# Meeting the acidic and aromatic face of a Knr4/Smi1-like domain

## The site and the starting design

The target is a Knr4/Smi1-like domain-containing protein from Archangiaceae, and the site on it is chemically mixed. Acidic side chains (E6, E49, D60) lie among aromatic ones (Y8, F62, Y77), with a lysine, K74, at one end. Between them run stretches rich in glycine and proline, where much of what a binder can reach is backbone. A binder here has to answer charge, ring faces and bare backbone at once.

Target sequence: MKIQWEPYLWTEPHPVDSQVLDQLEQQWKLKLPDLYRELVSTYQGMGPEPCAFNVGTGNDAFSVLLIVSADREKEAYSISRAHDVLSPHVPAGIFPFALTPGGEYLCFDYRNAPEQPRVVLVTAEMSIHPIADNFMSFMNSLYNG

The starting binder is a minibinder of 78 residues. Its first helix does most of the work: L8, K11, L12, V14, R15, E18, R19 and Y22 all touch the target, while A31 and I35 on the first strand add to one edge.

Starting binder sequence: PLSPRQRLAIKLAVRKFERKLYRALSGKGDATFVIRFPSDGDDDIIFEVRLRKDEDVDDDEIEEILEEFFAELREVIR

In silico complex, binder last:
């Protein structure tokens, strides 16, 4: 399945060096999936096409990768801000990486998979819904809506 | 009540128009879309758009984007 990454937060790509991701791993005390590191270093703040996915008996869409670099004007899309919003309301081991159009979070779930996290949706009600067993499977599940 | 197809179409519209809005702002502002679908019952869909822009951002372009968004929503819901 071929993913096309489209501009979302900016008109041009804003790539980051791997040191930014190393610092995030150190701060969160985890290993990020290798594919995610590859994609976010190039495509932070961008969104995939196709973007639709199934969750439970319904569906949703992958809007945009949260940005990992500091940016005052895009603070609402910062991965650190998203984690601050979520962390009081979800169990430890759940870390956001992307947004959906409804303002909900796609997250890595390390609770029962410390080396290769599952992908879950965290809803506005702070319910946690499984999507995929790992990030690669999640990305391969995206379809045209 | 909205079908799953209609809910996805609305989410895709929000995604599309948020991208258009960010392009029109060109780093001189910020926009946040929030949508809430009714869980059970007949409550309306709630849309909240928060917009911050500098004075030199073209208001007409922003308003045109929002008008297109709501026109698309009316077609999906119809």
């Amino acid at each position: 399945m071929k993913i096309q990454w489209e501009p979302y937060l900016w008109t041009e790509p804003h790539p980051v060096d791997s040191q930014v991701l190393d610092q995030l791993e150190q701060q969160w005390k985890l290993k990020l999936p290798d594919l995610y590191r590859e994609l976010v270093s190039t495509y932070q703040g961008m969104g995939p096409e196709p973007c639709a996915f199934n969750v439970g008996t319904g569906n949703d869409a992958f809007s945009v990768l949260l940005i990992v670099s500091a940016d005052r004007e895009k603070e609402a899309y910062s991965i650190s801000r998203a984690h601050d919003v979520l962390s009081p309301h979800v169990p430890a081991g759940i870390f956001p990486f992307a947004l959906t159009p409804g303002g909900e979070y796609l997250c890595f779930d390390y609770r029962n998979a410390p080396e290769q996290p599952r992908v879950v949706l965290v809803t506005a009600e702070m319910s946690i819904h499984p999507i995929a067993d790992n990030f690669m499977s999640f990305m391969n599940s995206l379809y045209n809506g | 009540p909205l079908s799953p197809r209609q809910r996805l179409a609305i989410k895709l519209a929000v995604r599309k128009f948020e991208r258009k809005l960010y392009r029109a702002l060109s780093g001189k502002g910020d926009a946040t879309f929030v949508i809430r679908f009714p869980s059970d019952g007949d409550d309306d869909i709630i849309f909240e758009v928060r917009l911050r822009k500098d004075e030199d951002v073209d208001d007409d372009e922003i308003e045109e984007i929002l008008e297109e968004f709501f026109a698309e929503l009316r077609e999906v819901i119809r």

Every structure and every binding effect described here is computed; none has been measured. Each candidate is built from the best design so far and judged against it.

## Along helix 1, from N59 to Y77

The first candidate is K11E/E18A/R23E/A31R: three helix edits and one on strand 1. Predicted affinity falls sharply, and the starting design stays the best so far. In that design, K11 forms a salt bridge with target D60, E18 hydrogen-bonds to target Y8 and Y77, and the backbone of A31 bonds to Y77. The candidate has no reliable modelled placement, so its new contacts can't be read. One likely factor is E11, which would set a negative charge near D60, but the four edits can't be separated.

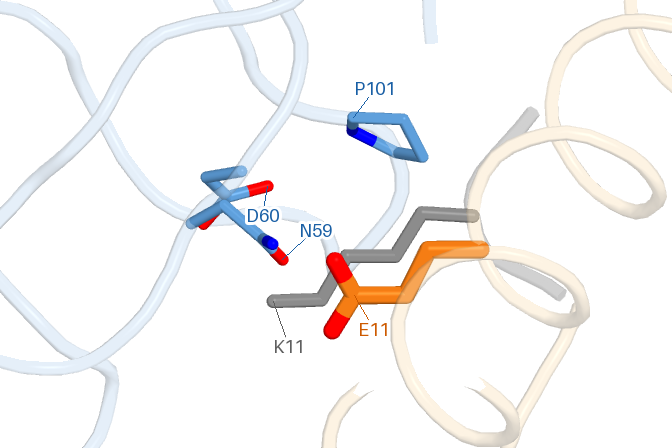
K11E, with the old side chain in gray, the new one in orange and target residues N59, D60 and P101 in blue. Only one of the repeated predictions is pictured each time, with dashes for its possible hydrogen bonds; a bond that most other predictions lack is treated as absent in the text.

Next comes P4S/L8K/Y22I/F33I, which touches both ends of helix 1 and strand 1. The predicted effect is negative, and the starting design is kept. L8 had rested against target A52, N59 and D60; K8 finds no lasting partner. Y22 had covered L9, K74 and Y77 and hydrogen-bonded to Y77, whereas I22 meets only Y8 and L9. I33 gains contact with L9 and a backbone bond to Y77, but the whole binder sits differently. Isoleucine can't replace tyrosine's hydrogen bond, which may be part of the loss.

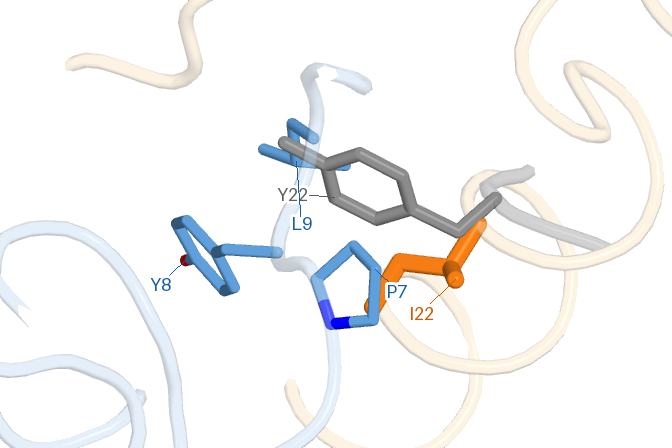
Y22I beside target residues P7, Y8 and L9.

The candidate L8V/R19L/K28R/R52K edits the helix, the loop after it and strand 2. Predicted affinity drops by a large margin, so the best design so far is unchanged. R19 had been bridging two acids, target E6 and E49, while lying against Y8 and bonding to the backbone of P7. Leucine has no charge to offer those acids, a probable contributor. The model is too uncertain to show what replaces the lost contacts, and L8V may matter as well.

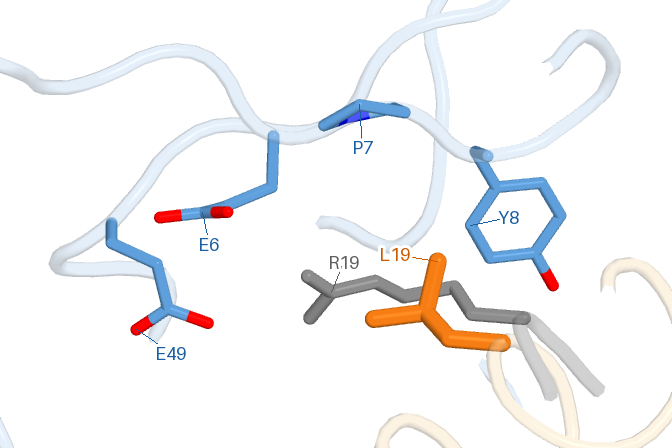
R19L beside target residues E6, P7, Y8 and E49.

R15W/R19P/K28F changes two helix arginines and a loop lysine that has no steady partner. The predicted effect is strongly negative; the starting design still leads. R15 had paired with target E49, bonded to the backbone of P48 and F62, and lain against Y8, C51 and S63. Both arginine charges disappear here, and proline is a poor fit within a helix, so the helix itself may suffer. No dependable pose emerges to test that.

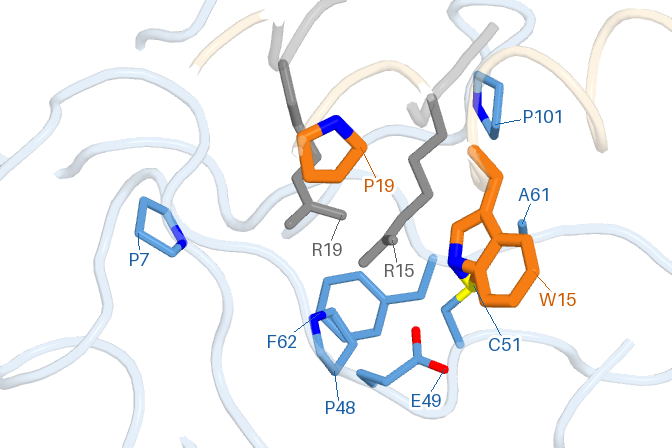
R15W and R19P beside target residues P7, P48, E49, C51, A61, F62 and P101.

## R15, K11 and L8 between E49 and D60

R15Q is a single edit at the middle of helix 1. Predicted affinity falls, and the starting design is retained. Q15 stays near the same target residues, E49, F62 and S63 among them, but only grazes them: the salt bridge and both backbone bonds are gone. Nearby, R19 also loses its salt bridge with E49. Glutamine is polar but uncharged and shorter than arginine, which plausibly explains the loss. Because the edit stands alone, the fall belongs to position 15.

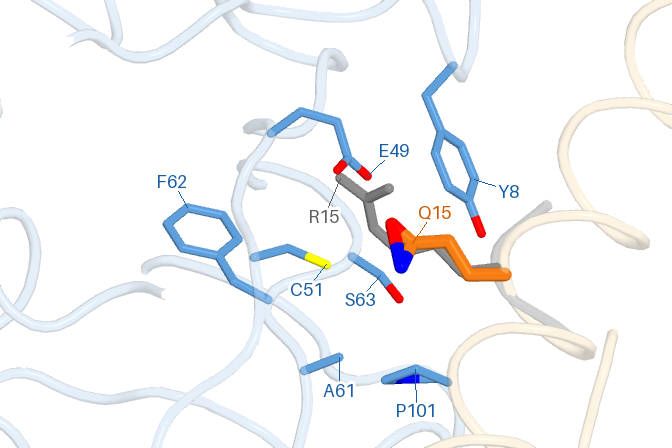
R15Q beside target residues Y8, E49, C51, A61, F62, S63 and P101.

K11V/L12F/R15S alters three neighbors on the helix. The computed outcome is much worse, and the best design so far does not change. K11 had its salt bridge with D60, L12 lay against target G145, and R15 held E49. Valine and serine remove two positive charges facing acids, a likely cost, though L12F can't be cleared of blame. The candidate's own contacts remain unresolved.

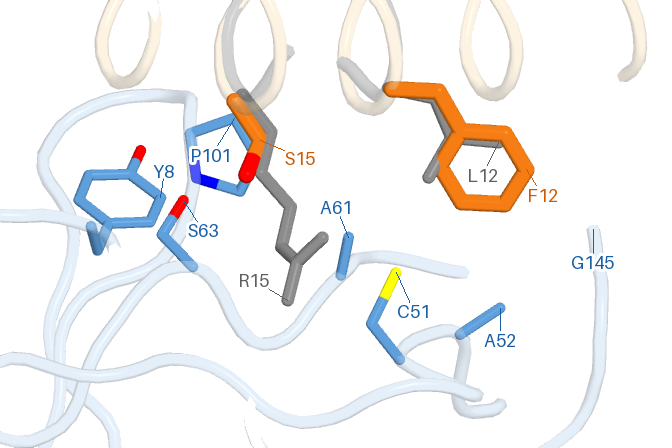
L12F and R15S beside target residues Y8, C51, A52, A61, S63, P101 and G145.

L8S changes one residue near the start of the helix. The predicted effect is negative, and the starting design stays in place. The oily contact with target A52, N59 and D60 gives way to a hydrogen bond with the backbone of N59. The binder shifts: R7 gains a salt bridge with E104 and K11 reaches T100 and the backbone of P101, but L12 leaves G145 and R15 leaves Y8. A small polar side chain probably can't fill the space leucine covered, and the new bonds don't make up for it.

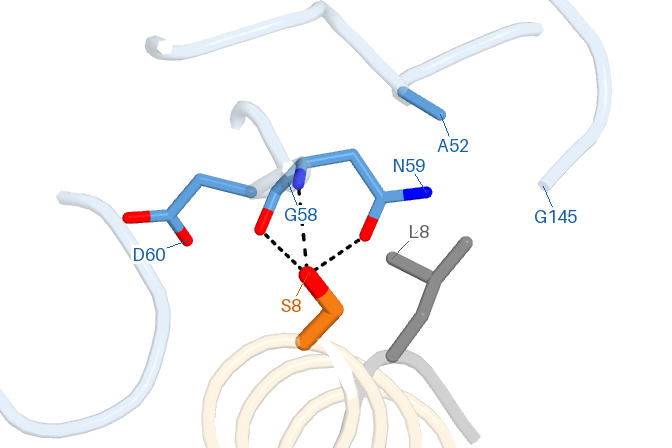
L8S beside target residues A52, G58, N59, D60 and G145.

K11E/R15F/I35V combines two helix edits with a trim on strand 1. Predicted affinity falls steeply, leaving the starting design ahead. K11 had faced D60, R15 had faced E49, and I35 had rested on target P101 and G102. The edits put an acid near D60 and an uncharged ring near E49, and this loss of charge matching is the likeliest problem. Without a trustworthy pose, the share of each edit is unknown.

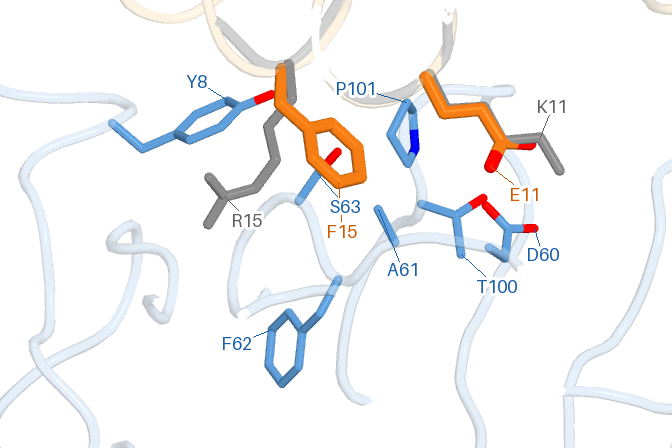
K11E and R15F beside target residues Y8, D60, A61, F62, S63, T100 and P101.

L8Q returns to position 8 alone, with a longer polar side chain. Predicted affinity again falls, and the best design so far stands. Q8 hydrogen-bonds to both the side chain and the backbone of target N59 and lies against it, yet contact with A52 and D60 is lost. The binder shifts much as it does with serine, and L12 again leaves G145. Extra hydrogen bonds at N59 seem a poor trade for leucine's oily surface.

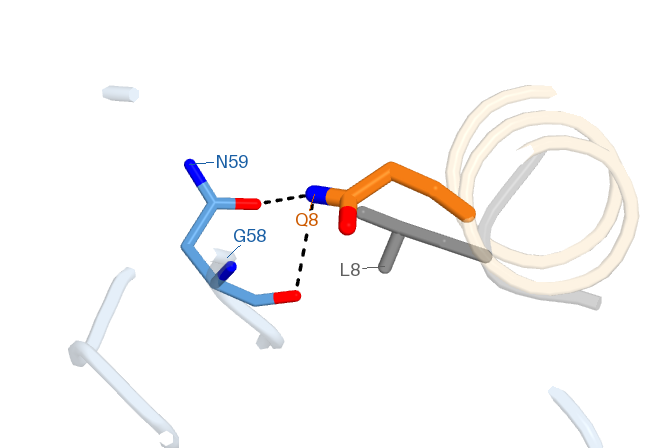
L8Q beside target residues G58 and N59.

K11Q is another single edit, one helix turn further on. The predicted effect is negative, and the starting design is kept. Q11 still lies against D60 and P101 and still hydrogen-bonds to D60, but the salt bridge and the bond to the backbone of N59 are gone. L8 also loses touch with D60. Losing the positive charge opposite an acid is the simplest explanation.

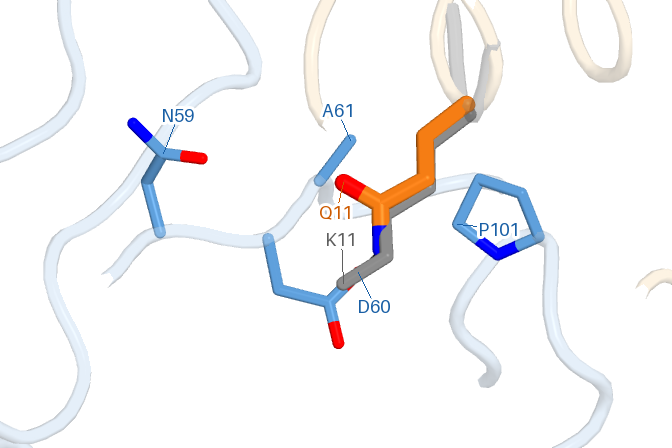
K11Q beside target residues N59, D60, A61 and P101.

## The K74 and Y77 corner, and the edge by P101

Y22F/G27S/A31E works at the end of helix 1, the loop and strand 1. Predicted affinity is essentially unchanged, so the starting design is carried on. F22 keeps the contacts with target L9, K74 and Y77 and adds Y8, but gives up the hydrogen bond to Y77. E31 loses its backbone bond to Y77, and S27 meets nothing. An aromatic ring at position 22 may preserve most of what tyrosine offers, though gains and losses could be cancelling among the three edits.

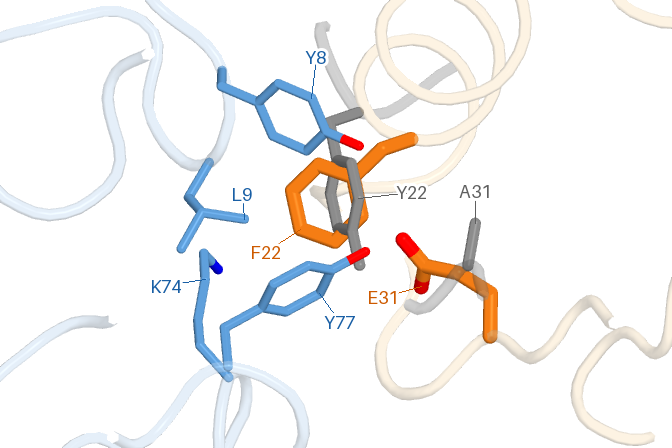
Y22F and A31E beside target residues Y8, L9, K74 and Y77.

L8D/L12E/R15N/F33A makes three helix edits and one on strand 1. The predicted effect is negative and large; the best design so far remains the start. Two oily residues become acids, and the arginine that had paired with E49 becomes neutral. More negative charge beside an acidic site is a reasonable suspect, but no settled pose shows where these side chains go.

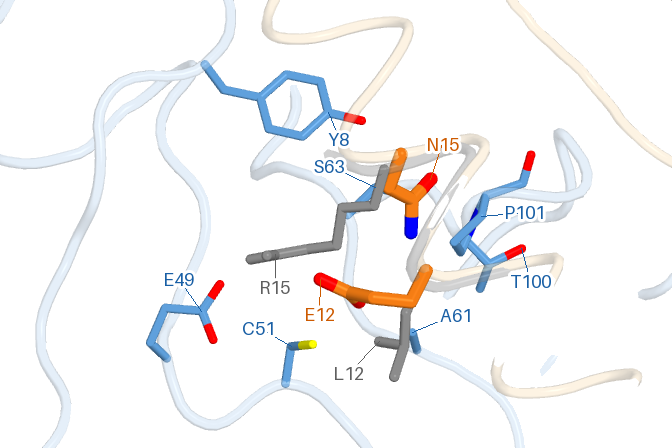
L12E and R15N beside target residues Y8, E49, C51, A61, S63, T100 and P101.

P4N/V14I/V34K edits the start of the helix, its middle and strand 1. Predicted affinity rises, and this candidate becomes the best design so far. P4 had only skimmed target N59; N4 hydrogen-bonds to the backbone of T57. I14 stays on P101 as valine did, and K34 merely brushes G102. Elsewhere, K11 trades the backbone of N59 for that of P101, and E18 reaches the backbone of G102. The new polar contact at N4 may help, but the three edits aren't separated.

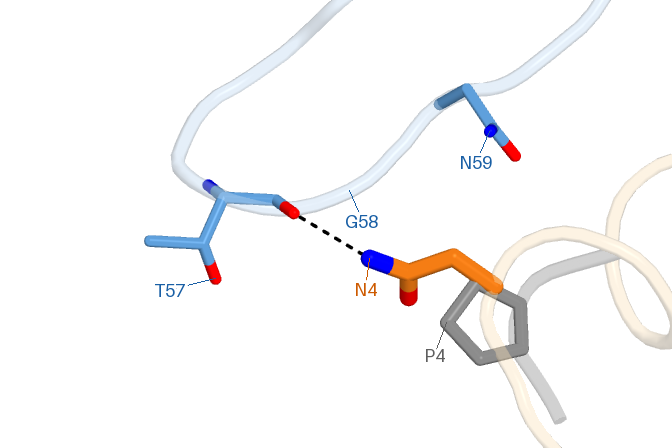
P4N beside target residues T57, G58 and N59.

I35A, made on that new best, shortens one strand 1 side chain. Predicted affinity holds about level, and the best design so far keeps I35. Isoleucine had only light contact with target P101 and G102, and alanine keeps a trace of it at G102. Several helix contacts rearrange, with K11 returning to the backbone of N59. So little side-chain contact was at stake that a neutral result is unsurprising.

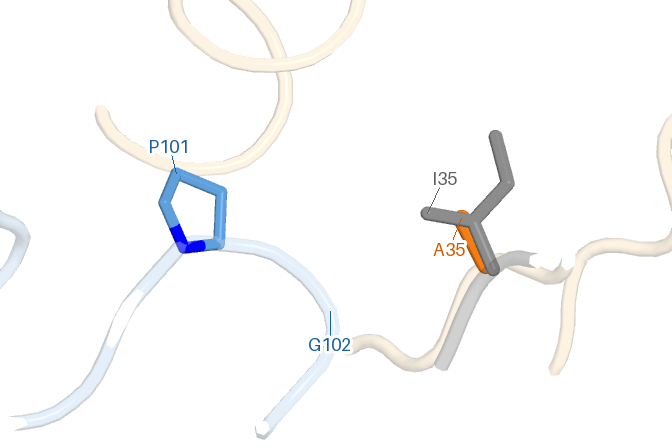
I35A beside target residues P101 and G102.

K11Y/F33Y/I35F places three rings, one on the helix and two on strand 1. Predicted affinity falls heavily, and the best design so far is untouched. K11 had held D60 by charge and P101 by contact, which a neutral tyrosine can match only in part; that is the likely weak point. The other two edits add bulk near G102, and the model doesn't settle on a pose that would apportion the loss.

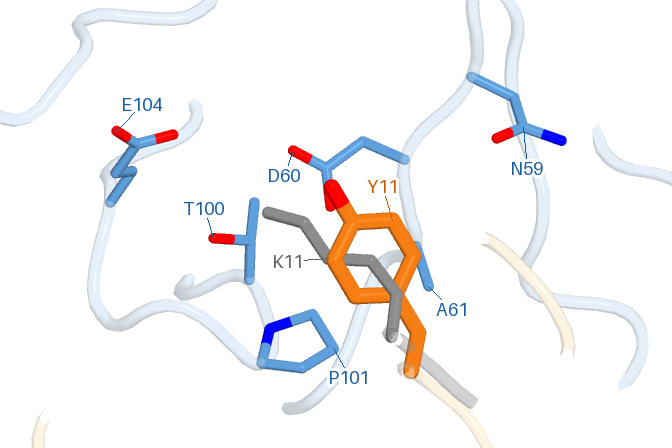
K11Y beside target residues N59, D60, A61, T100, P101 and E104.

## From R15 back to Y22

R15V/E18V/R23V/I35M swaps three charged helix residues for valine and lengthens the strand residue. The predicted effect is negative, and the earlier design is kept. V15 touches only target S63, losing E49 and the backbone of P48 and F62. V18 still covers Y8 but forms no hydrogen bonds. V23 gains T11, and M35 sits more firmly on P101 and G102. These oily gains probably don't repay the lost charge and hydrogen bonds, though the edits act together.

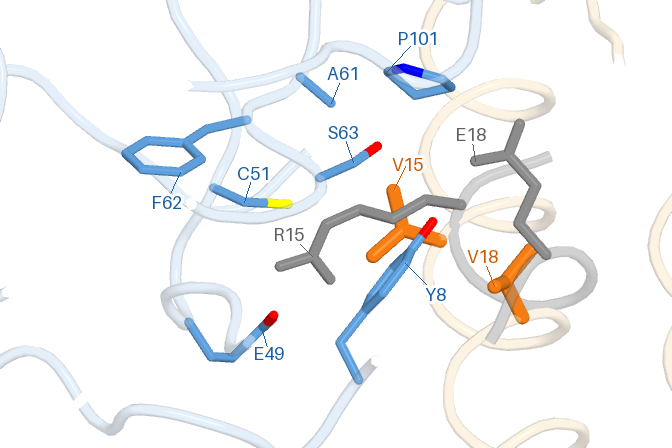
R15V and E18V beside target residues Y8, E49, C51, A61, F62, S63 and P101.

Y22H is a single edit near the end of helix 1. Predicted affinity rises by a wide margin, and this becomes the best design so far. Y22 had been lying against target L9, K74 and Y77. H22 keeps those contacts, adds Y8, and hydrogen-bonds to both K74 and Y77. Histidine is both aromatic and polar, which suits a corner made of rings and a lysine. E18 also regains its bond to Y77, while R15 moves off P101.

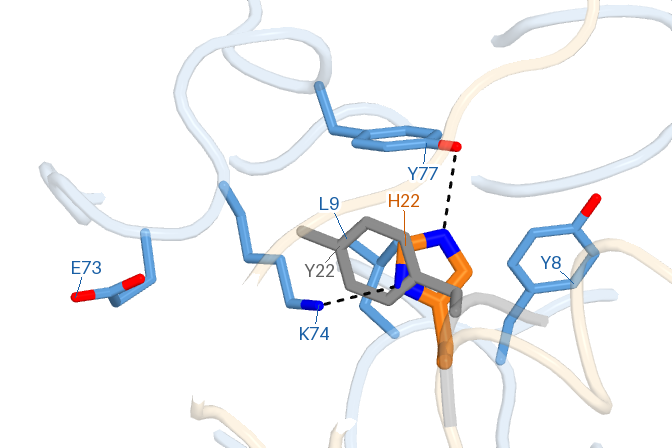
Y22H beside target residues Y8, L9, E73, K74 and Y77.

L12M/R19H/G29A/I35L spreads four edits over the helix and strand 1. Predicted affinity falls, and the design with H22 remains the best so far. M12 keeps G145 and adds C51, and L35 matches I35. H19 holds the backbone of P7 and the face of Y8 but loses the salt bridge with E49. A29 loses its backbone bond to K74, and H22 loses K74 and L9. The missing charge at position 19 may matter, but so may the changes around K74.

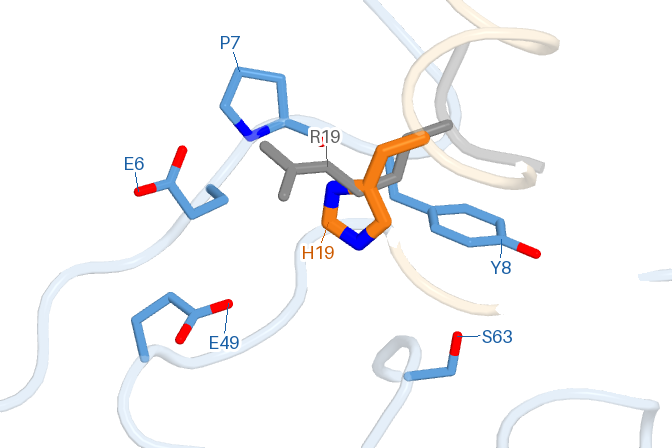
R19H beside target residues E6, P7, Y8, E49 and S63.

K11R/E18A/R23K/S26G makes three helix edits and one in the loop. Predicted affinity rises, and this candidate becomes the best design so far. R11 keeps the salt bridge with D60 and the contact with P101, though not the bond to N59's backbone. A18 still rests on Y8 without E18's hydrogen bonds, and K23 only skirts T11. G26 gains a backbone bond to K74, and F33 pairs backbone to backbone with G103. R19 loses its bridge to E49, so the contacts don't clearly account for the gain.

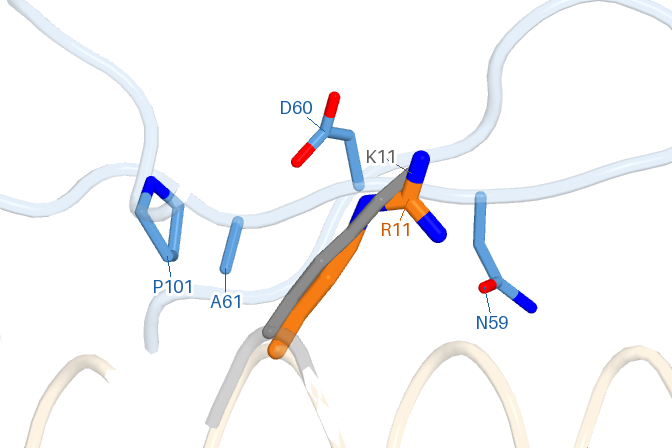
K11R beside target residues N59, D60, A61 and P101.

## What this target wants from a binder

The last candidate is the overall best, with predicted affinity far above the start's.

Final binder sequence: PLSNRQRLAIRLAIRKFARKLHKALGGKGDATFKIRFPSDGDDDIIFEVRLRKDEDVDDDEIEEILEEFFAELREVIR

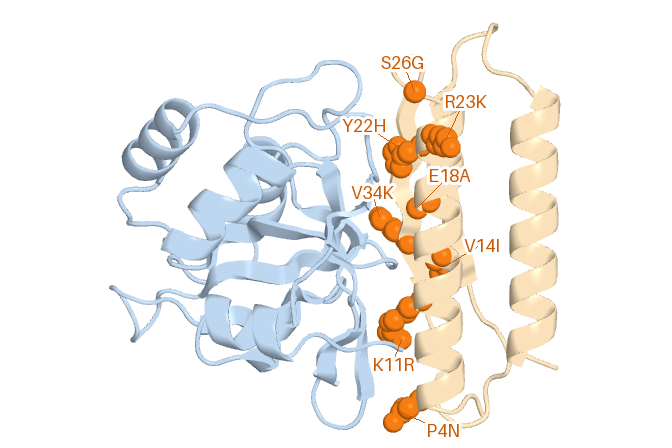
The whole final complex, with the target in pale blue, the binder in pale orange and the side chains that differ from the start as orange spheres.

The predictions favor a helix that presents oily, positive and aromatic side chains in separate places. Position 8 calls for leucine against A52 and N59: serine and glutamine each lose on their own, and valine, lysine and aspartate appear only in losing combinations. L12, beside G145, is also best left alone, though its replacements were never tested singly.

Positive charge belongs at 11, 15 and 19, facing D60, E49 and E6. At 11, lysine and arginine both serve, while neutral glutamine alone costs affinity. At 15, arginine also reaches the backbone of P48 and F62, and glutamine alone is worse. At 19, the case for arginine is weaker, because leucine, proline and histidine all came with other edits. Acids at 11 are best avoided, as are neutral side chains at 11 and 15.

Position 22 has the clearest gain: a ring that can also hydrogen-bond, histidine above all, suits Y8, K74 and Y77. Phenylalanine came through a neutral combination, isoleucine a losing one. Position 18 is less strict, since alanine appears in both a losing and a winning candidate. Asparagine at 4 is promising but not isolated.

On the strand edge, contact runs largely through backbone, at K74, Y77 and G103. Side-chain size at 35 seems to matter little when trimmed to alanine, and larger replacements have shown no benefit in the combinations tried.